# Side-chain changes in a minibinder for an S100-type protein

The target was an S100/CaBP-9k-type calcium-binding subdomain protein from Oryzias melastigma, possibly represented by just one domain. The site spanned its N-terminal helix, its C-terminal helical region and the tail beyond. The 92-residue binder met this surface mainly through its own helices 2 and 4.

Target sequence: MVELSSLEKAINSVVTQFHSAAGGGSTMNSSQFKDMLSKELPLLGKTVESEDGMAKVMQQMGVKSGENISFENFWKLFNNQAVELFKTMYKEKSPKCNCLLQ

Starting binder: SLSPKEKFREKIEEAKEAVKEVEKEAKEKGIDEEIVENYKYSIIFILFEKAIEYIRNASKEEAEEIREEFLDAGEEIVGGKNIREILKRLFQ

Backbone model:
Amino acid sequence: MVELSSLEKAINSVVTQFHSAAGGGSTMNSSQFKDMLSKELPLLGKTVESEDGMAKVMQQMGVKSGENISFENFWKLFNNQAVELFKTMYKEKSPKCNCLLQ
Amino acid sequence: SLSPKEKFREKIEEAKEAVKEVEKEAKEKGIDEEIVENYKYSIIFILFEKAIEYIRNASKEEAEEIREEFLDAGEEIVGGKNIREILKRLFQ
Repeated sequence: MVELSSLEKAINSVVTQFHSAAGGGSTMNSSQFKDMLSKELPLLGKTVESEDGMAKVMQQMGVKSGENISFENFWKLFNNQAVELFKTMYKEKSPKCNCLLQ
Repeated sequence: SLSPKEKFREKIEEAKEAVKEVEKEAKEKGIDEEIVENYKYSIIFILFEKAIEYIRNASKEEAEEIREEFLDAGEEIVGGKNIREILKRLFQ
């Protein structure tokens, strides 16, 4: 049995969810995405049932029309505010933290 | 002008420095370790996005080197025995 640290668990969770939904592929299509949401995040799953809701979620992930969902797109749904919080804390003292995000 | 691999190495060094600064400030200000872990989590995926960006402009040989450097950075930033194998799955 593999023991994961708290941070390893968080990263593994997002990576595993993506690969499961994508059927082991490098991207998932909108149908696979919708299926994953209906199982794992039912409230968001309801939002994407409409074309308008799906378009908004795809825009949030940065997915262009007609394109599949890459991991880069996918992780943005689970992005947290920790980077923005530390940017606020460091803005006046550590400009290098801000350079990474650009 | 810098090669894709050299550009990525710069981003790795920026990320390592940023994490060290965040860890230092968190200790000094008593910031919860969970917040620092969330920062590292975001940094790893930002680095992955940069790796993919530079790989698109790299030769096959450079692309392999960029992938390895990302995995090395993940081990250094996250620690833990399993992170390299977890992150390898991003390139499958």

All structures and binding changes described here came from computation, and none was checked experimentally. Each mutant was compared with the parent sequence, the best binder up to that point, and its substitutions were carried forward only if it improved on that parent.

## Binder helices 2 and 4 and the loop at Asn82

The p.Arg89Lys mutant was predicted to bind about as tightly as the parent sequence. In helix 4, Arg89 had rested against target Val15 and His19, hydrogen bonding to Thr16 and, through a backbone contact, to His19. Lysine kept Val15 and bonded to target Asn12 instead, so a different polar partner apparently sufficed.

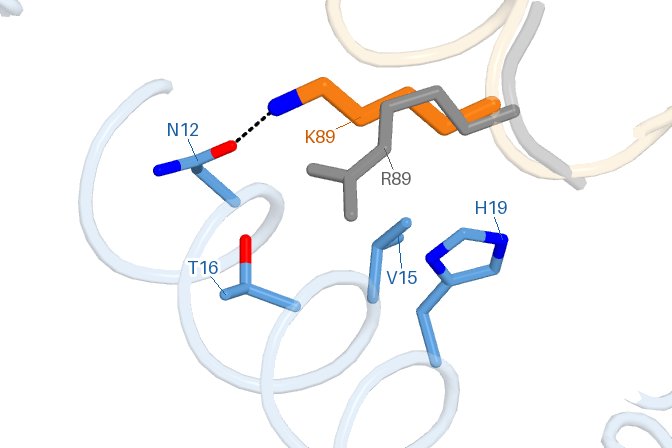
Binder p.Arg89Lys near target Asn12, Val15, Thr16 and His19, with the old side chain gray, the new one orange and target residues blue. Throughout, dashed lines are the polar contacts of just the one model drawn; the text counts only contacts that most of the models share.

With p.Phe48Ala, binding was predicted to be weaker. The helix 2 phenylalanine had lain against target Phe71 and Glu72, a surface that alanine's methyl group was probably too small to cover. The mutant could not be placed reliably, so its contacts were uncertain.

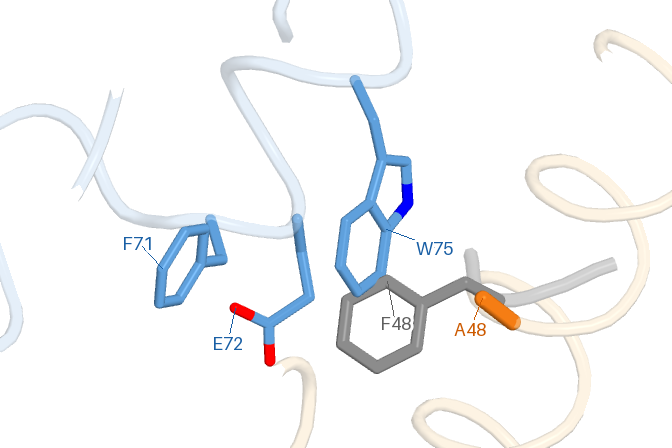
Binder p.Phe48Ala beside target Phe71, Glu72 and Trp75.

Together, p.Ile44Leu and p.Asn82Asp were predicted to make binding much weaker. Binder Ile44 had only grazed target Ile11, whereas the loop residue Asn82 had touched target Leu4 and hydrogen bonded to Glu8 and the Glu3 backbone. Aspartate would lose the amide donor and bring negative charge near those glutamates. That was a plausible cause, but neither substitution was tested alone and no dependable complex emerged.

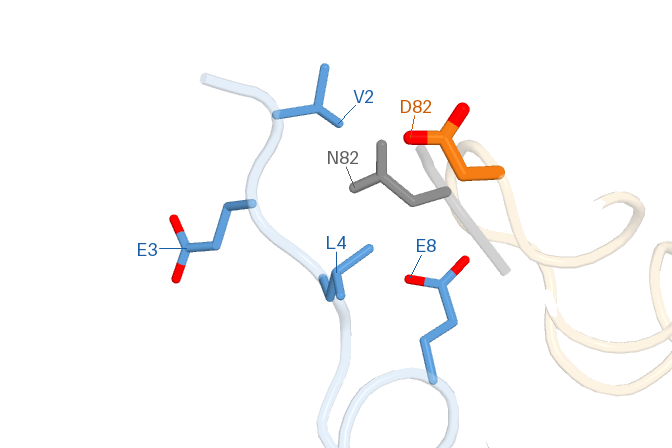
Binder p.Asn82Asp among target Val2, Glu3, Leu4 and Glu8.

The p.Tyr39Trp mutant was predicted to bind more weakly. Tyr39 in helix 2 had covered target Val83 and Phe86. The larger indole may have fitted poorly there, although the mutant's position was too uncertain to show this.

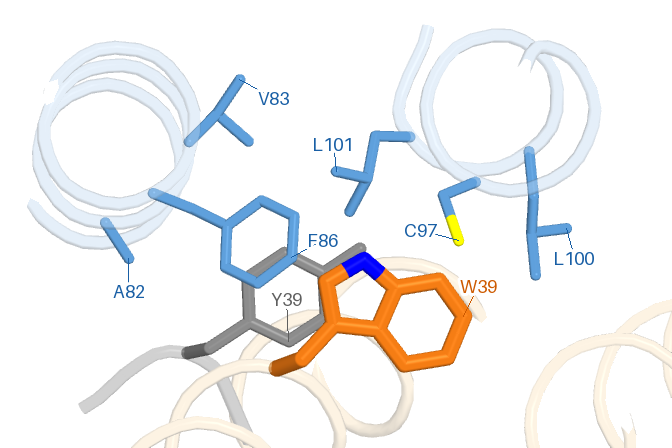
Binder p.Tyr39Trp near target Val83, Phe86, Leu100 and Leu101.

For p.Ile86Tyr, the prediction was much weaker binding. Ile86 in helix 4 had nestled against target Glu8, Ile11 and Asn12. No reliable arrangement was found for the mutant, and a long, rigid ring may have crowded a space suited to a compact side chain.

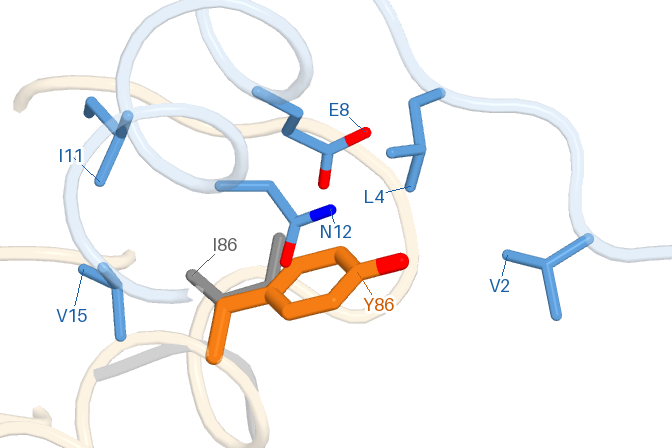
Binder p.Ile86Tyr, overlaid on the parent's pose, near target Glu8, Ile11 and Asn12.

## The target's first helix and C-terminal helical region

The p.Tyr41Met mutant was predicted to bind more tightly and became the parent sequence. Tyr41 in helix 2 had contacted target Ala10, Ile11 and Val14, and methionine retained Ala10 and Ile11. The contacts alone did not explain the gain, though a flexible, unbranched chain may have settled more easily on this nonpolar patch.

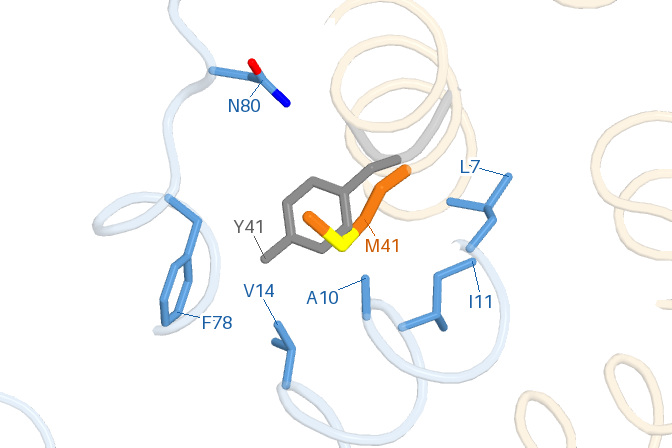
Binder p.Tyr41Met beside target Leu7, Ala10, Ile11 and Val14.

A mutant carrying p.Glu21Thr and p.Ile86Val was predicted to bind more weakly. In helix 1, Glu21 had scarcely reached target Lys96, while threonine met target Tyr90 through packing and a backbone hydrogen bond. Val86 kept target Ile11 and Asn12 but lost Glu8, and binder Asn82 also lost a hydrogen bond to that glutamate. Looser contact around Glu8 may have outweighed the new interactions, but the two effects were not separated.

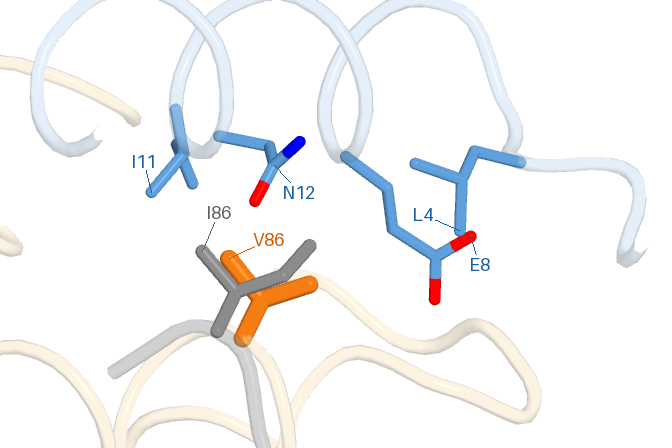
Binder p.Ile86Val near target Glu8, Ile11 and Asn12.

Much weaker binding was predicted for p.Glu17Trp with p.Ile86Met. Tryptophan removed the charge behind a salt bridge from helix 1 to target Lys96, and methionine replaced the branched chain that had fitted against target Glu8, Ile11 and Asn12. Either could have mattered, and the mutant had no trustworthy placement.

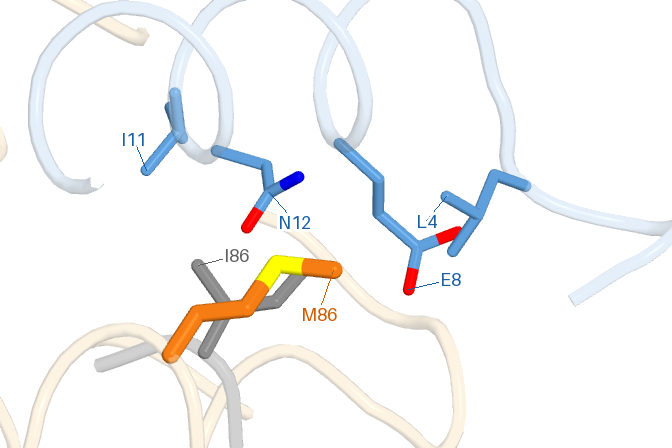
Binder p.Ile86Met near target Leu4, Glu8, Ile11 and Asn12.

The pair p.Ser42Asp and p.Arg56Gln left predicted binding essentially unchanged. Both helix 2 residues had been marginal contacts. Asp42 formed hydrogen bonds to target Asn79 and the backbone of Ala82 and Val83, while Gln56 lost arginine's faint contact with target Glu72. The cost of removing water from a carboxylate may have offset the new bonds.

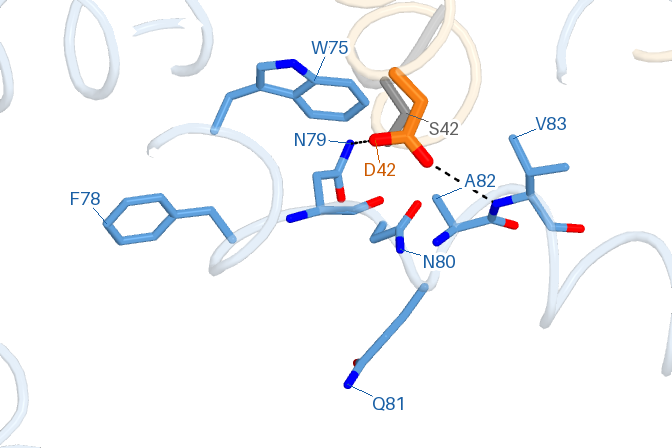
Binder p.Ser42Asp beside target Asn79, Ala82 and Val83.

The p.Leu87Gly mutant was predicted to bind more weakly. Leu87 had only brushed target Ile11, and glycine made no stable contact. Because glycine favors helices poorly, the cost may have come from loosening binder helix 4.

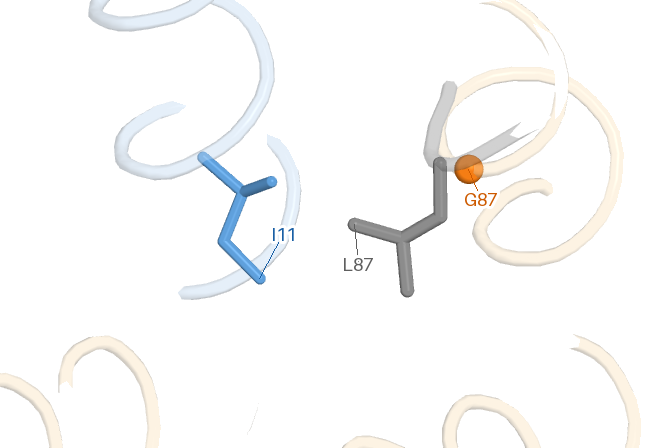
Binder p.Leu87Gly near target Ile11.

## The surface around target Ile11 and Trp75, and the helix 1 edge

Binding was predicted to stay about the same with p.Leu90Phe. Leu90 in helix 4 had touched target Val15 and Phe71, and the ring added Ile11. However, binder Phe45 and Ile83 both lost Ile11, suggesting that the packing had mostly been redistributed.

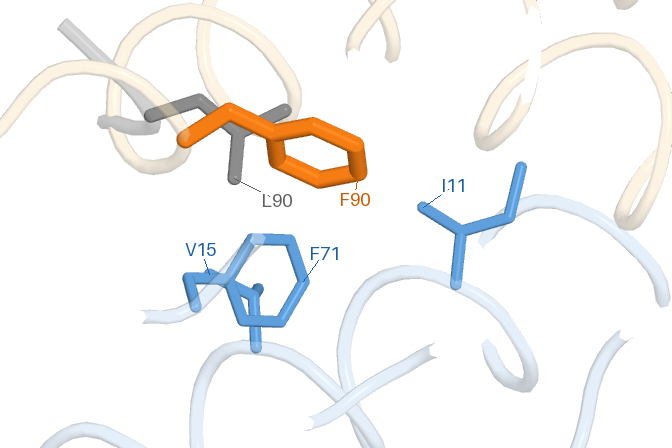
Binder p.Leu90Phe against target Ile11, Val15 and Phe71.

The p.Lys29Val mutant was predicted to bind comparably to the parent sequence. Lys29 in helix 1 had lacked a steady partner, and valine just reached target Lys93. This position appeared peripheral, and added packing elsewhere brought no clear benefit.

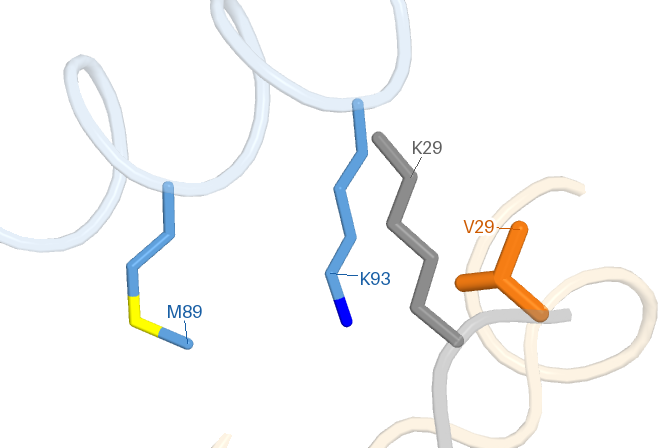
Binder p.Lys29Val near target Met89 and Lys93.

With p.Met41Leu, the binder was predicted to bind more weakly. Leucine kept target Ala10 and Ile11 and added Trp75, but binder Glu25, Ile35 and Ile46 lost their respective contacts with target Tyr90, Leu85 and Trp75. Like the original tyrosine, branched leucine may have adapted less readily than methionine.

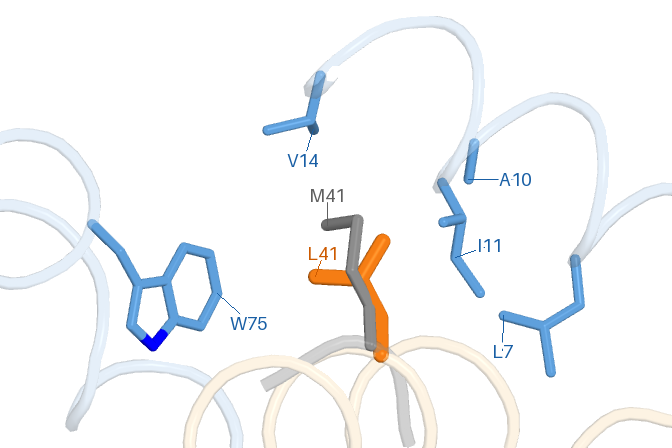
Binder p.Met41Leu near target Ala10, Ile11 and Trp75.

Combining p.Phe45Tyr with p.Leu90Phe gave a mutant predicted to bind more tightly, which became the parent sequence. Phe45 in helix 2 had contacted target Ile11, Val14, Val15, Phe71 and Trp75. Tyrosine shifted to Trp75, Lys76 and Asn79, a more polar setting for its hydroxyl, while Phe90 covered target Ile11, Val15, Phe71 and Trp75. Since p.Leu90Phe alone had been neutral, the gain appeared to need Tyr45, perhaps with Phe90 filling the vacated space.

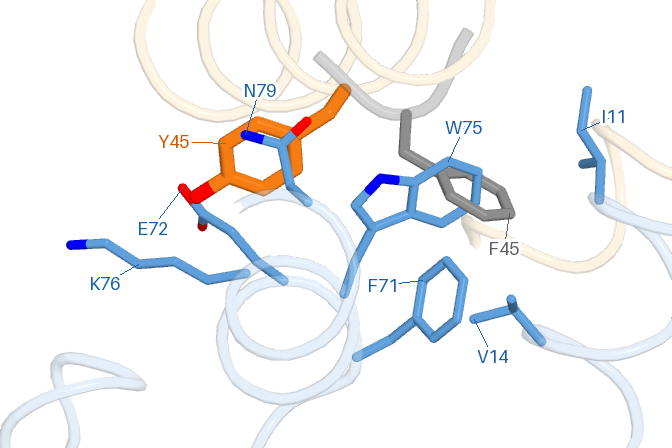
Binder p.Phe45Tyr among target Ile11, Phe71, Trp75, Lys76 and Asn79.

## The target's termini and the rim near Leu85

Weaker binding was predicted for p.Asn38Gln with p.Lys81Glu. Asn38 in helix 2 had no steady contact in this parent, and glutamine lightly touched target Ala82 and Leu85. In the binder loop, Lys81 had made a backbone hydrogen bond to target Glu8, whereas Glu81 lay against target Val2 without that bond.

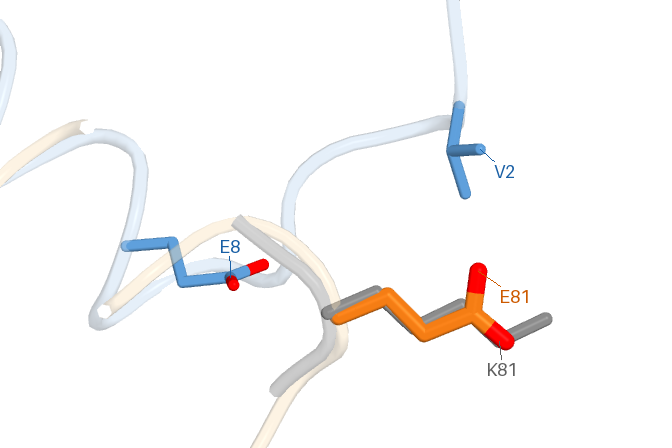
Binder p.Lys81Glu near target Val2 and Glu8.

On its own, p.Asn38Gln was predicted to make little difference to binding, although the longer side chain rested on target Leu85. This pointed to p.Lys81Glu as the likely liability in the preceding mutant, plausibly because it put negative charge beside the target's acidic N-terminus.

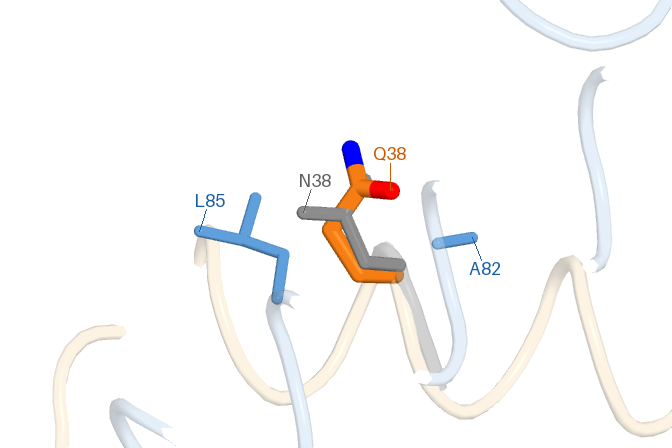
Binder p.Asn38Gln beside target Ala82 and Leu85.

The p.Ile46Phe mutant was predicted to bind more tightly and replaced the parent sequence. Ile46 in helix 2 had contacted Leu101 in the target's tail. Phenylalanine met Leu100 instead, binder Ile43 took up Leu101, and binder Tyr45 gained a hydrogen bond to the target Glu72 backbone. The broader ring may have seated the hydrophobic tail better, despite some packing lost elsewhere.

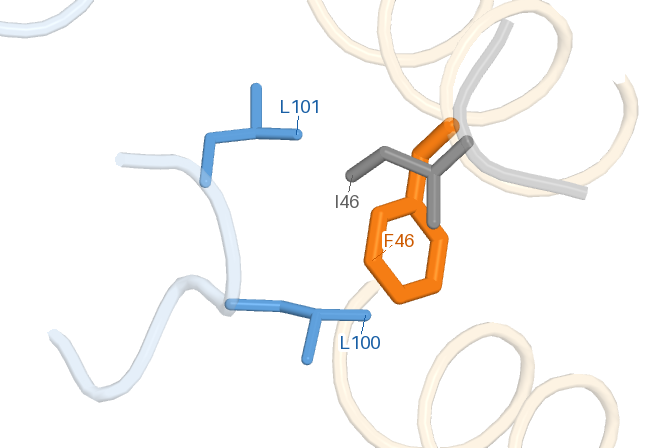
Binder p.Ile46Phe against target Leu100 and Leu101.

The p.Glu14Trp mutant was predicted to bind much more weakly. Glu14 in helix 1 had rested on target Leu100, which tryptophan hardly reached. Binder Lys29 lost its hydrogen bond to the target Lys93 backbone, and binder Ile31 lost target Tyr90 and Lys93. The bulky ring may therefore have displaced this whole edge of the interface.

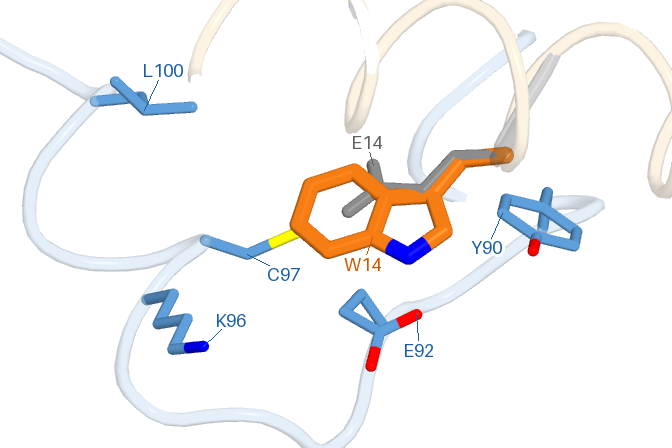
Binder p.Glu14Trp near target Tyr90, Lys96 and Leu100, with the parent overlaid on the mutant's pose.

## The interface as a whole

The best design carried p.Tyr41Met, p.Phe45Tyr, p.Ile46Phe and p.Leu90Phe. It was predicted to bind much more tightly than the starting binder, and its interface was modelled with confidence.

Final binder: SLSPKEKFREKIEEAKEAVKEVEKEAKEKGIDEEIVENYKMSIIYFLFEKAIEYIRNASKEEAEEIREEFLDAGEEIVGGKNIREILKRFFQ

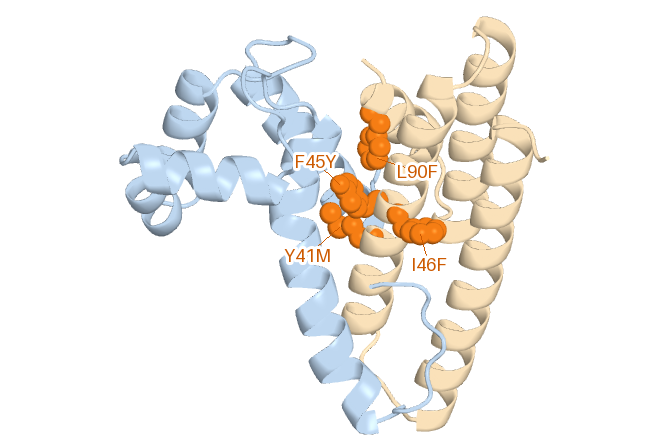
The final complex, with the target pale blue, the binder pale orange and side chains that differ from the start as orange spheres.

The predictions favored closely fitted nonpolar side chains on the target surface formed by Ala10, Ile11, Val14, Val15, Phe71 and Trp75. In the binder, that meant flexible Met41, aromatic Phe48 and compact Ile86, with Phe90 accompanied by Tyr45, whose hydroxyl suited the polar border. The target's tail, at Leu100 and Leu101, favored an aromatic Phe46 alongside Ile43 and Tyr39. Near target Glu3 and Glu8, the favored designs kept binder Asn82 and Lys81, whereas positions 29, 38 and 89 tolerated the alternatives tried.

The predictions argued against larger rings at binder positions 14, 39 and 86, alanine at 48, leucine at 41, glycine within helix 4 and, more tentatively, acidic residues facing the target's N-terminus. Added contacts often brought no predicted gain, particularly when neighboring binder residues lost theirs.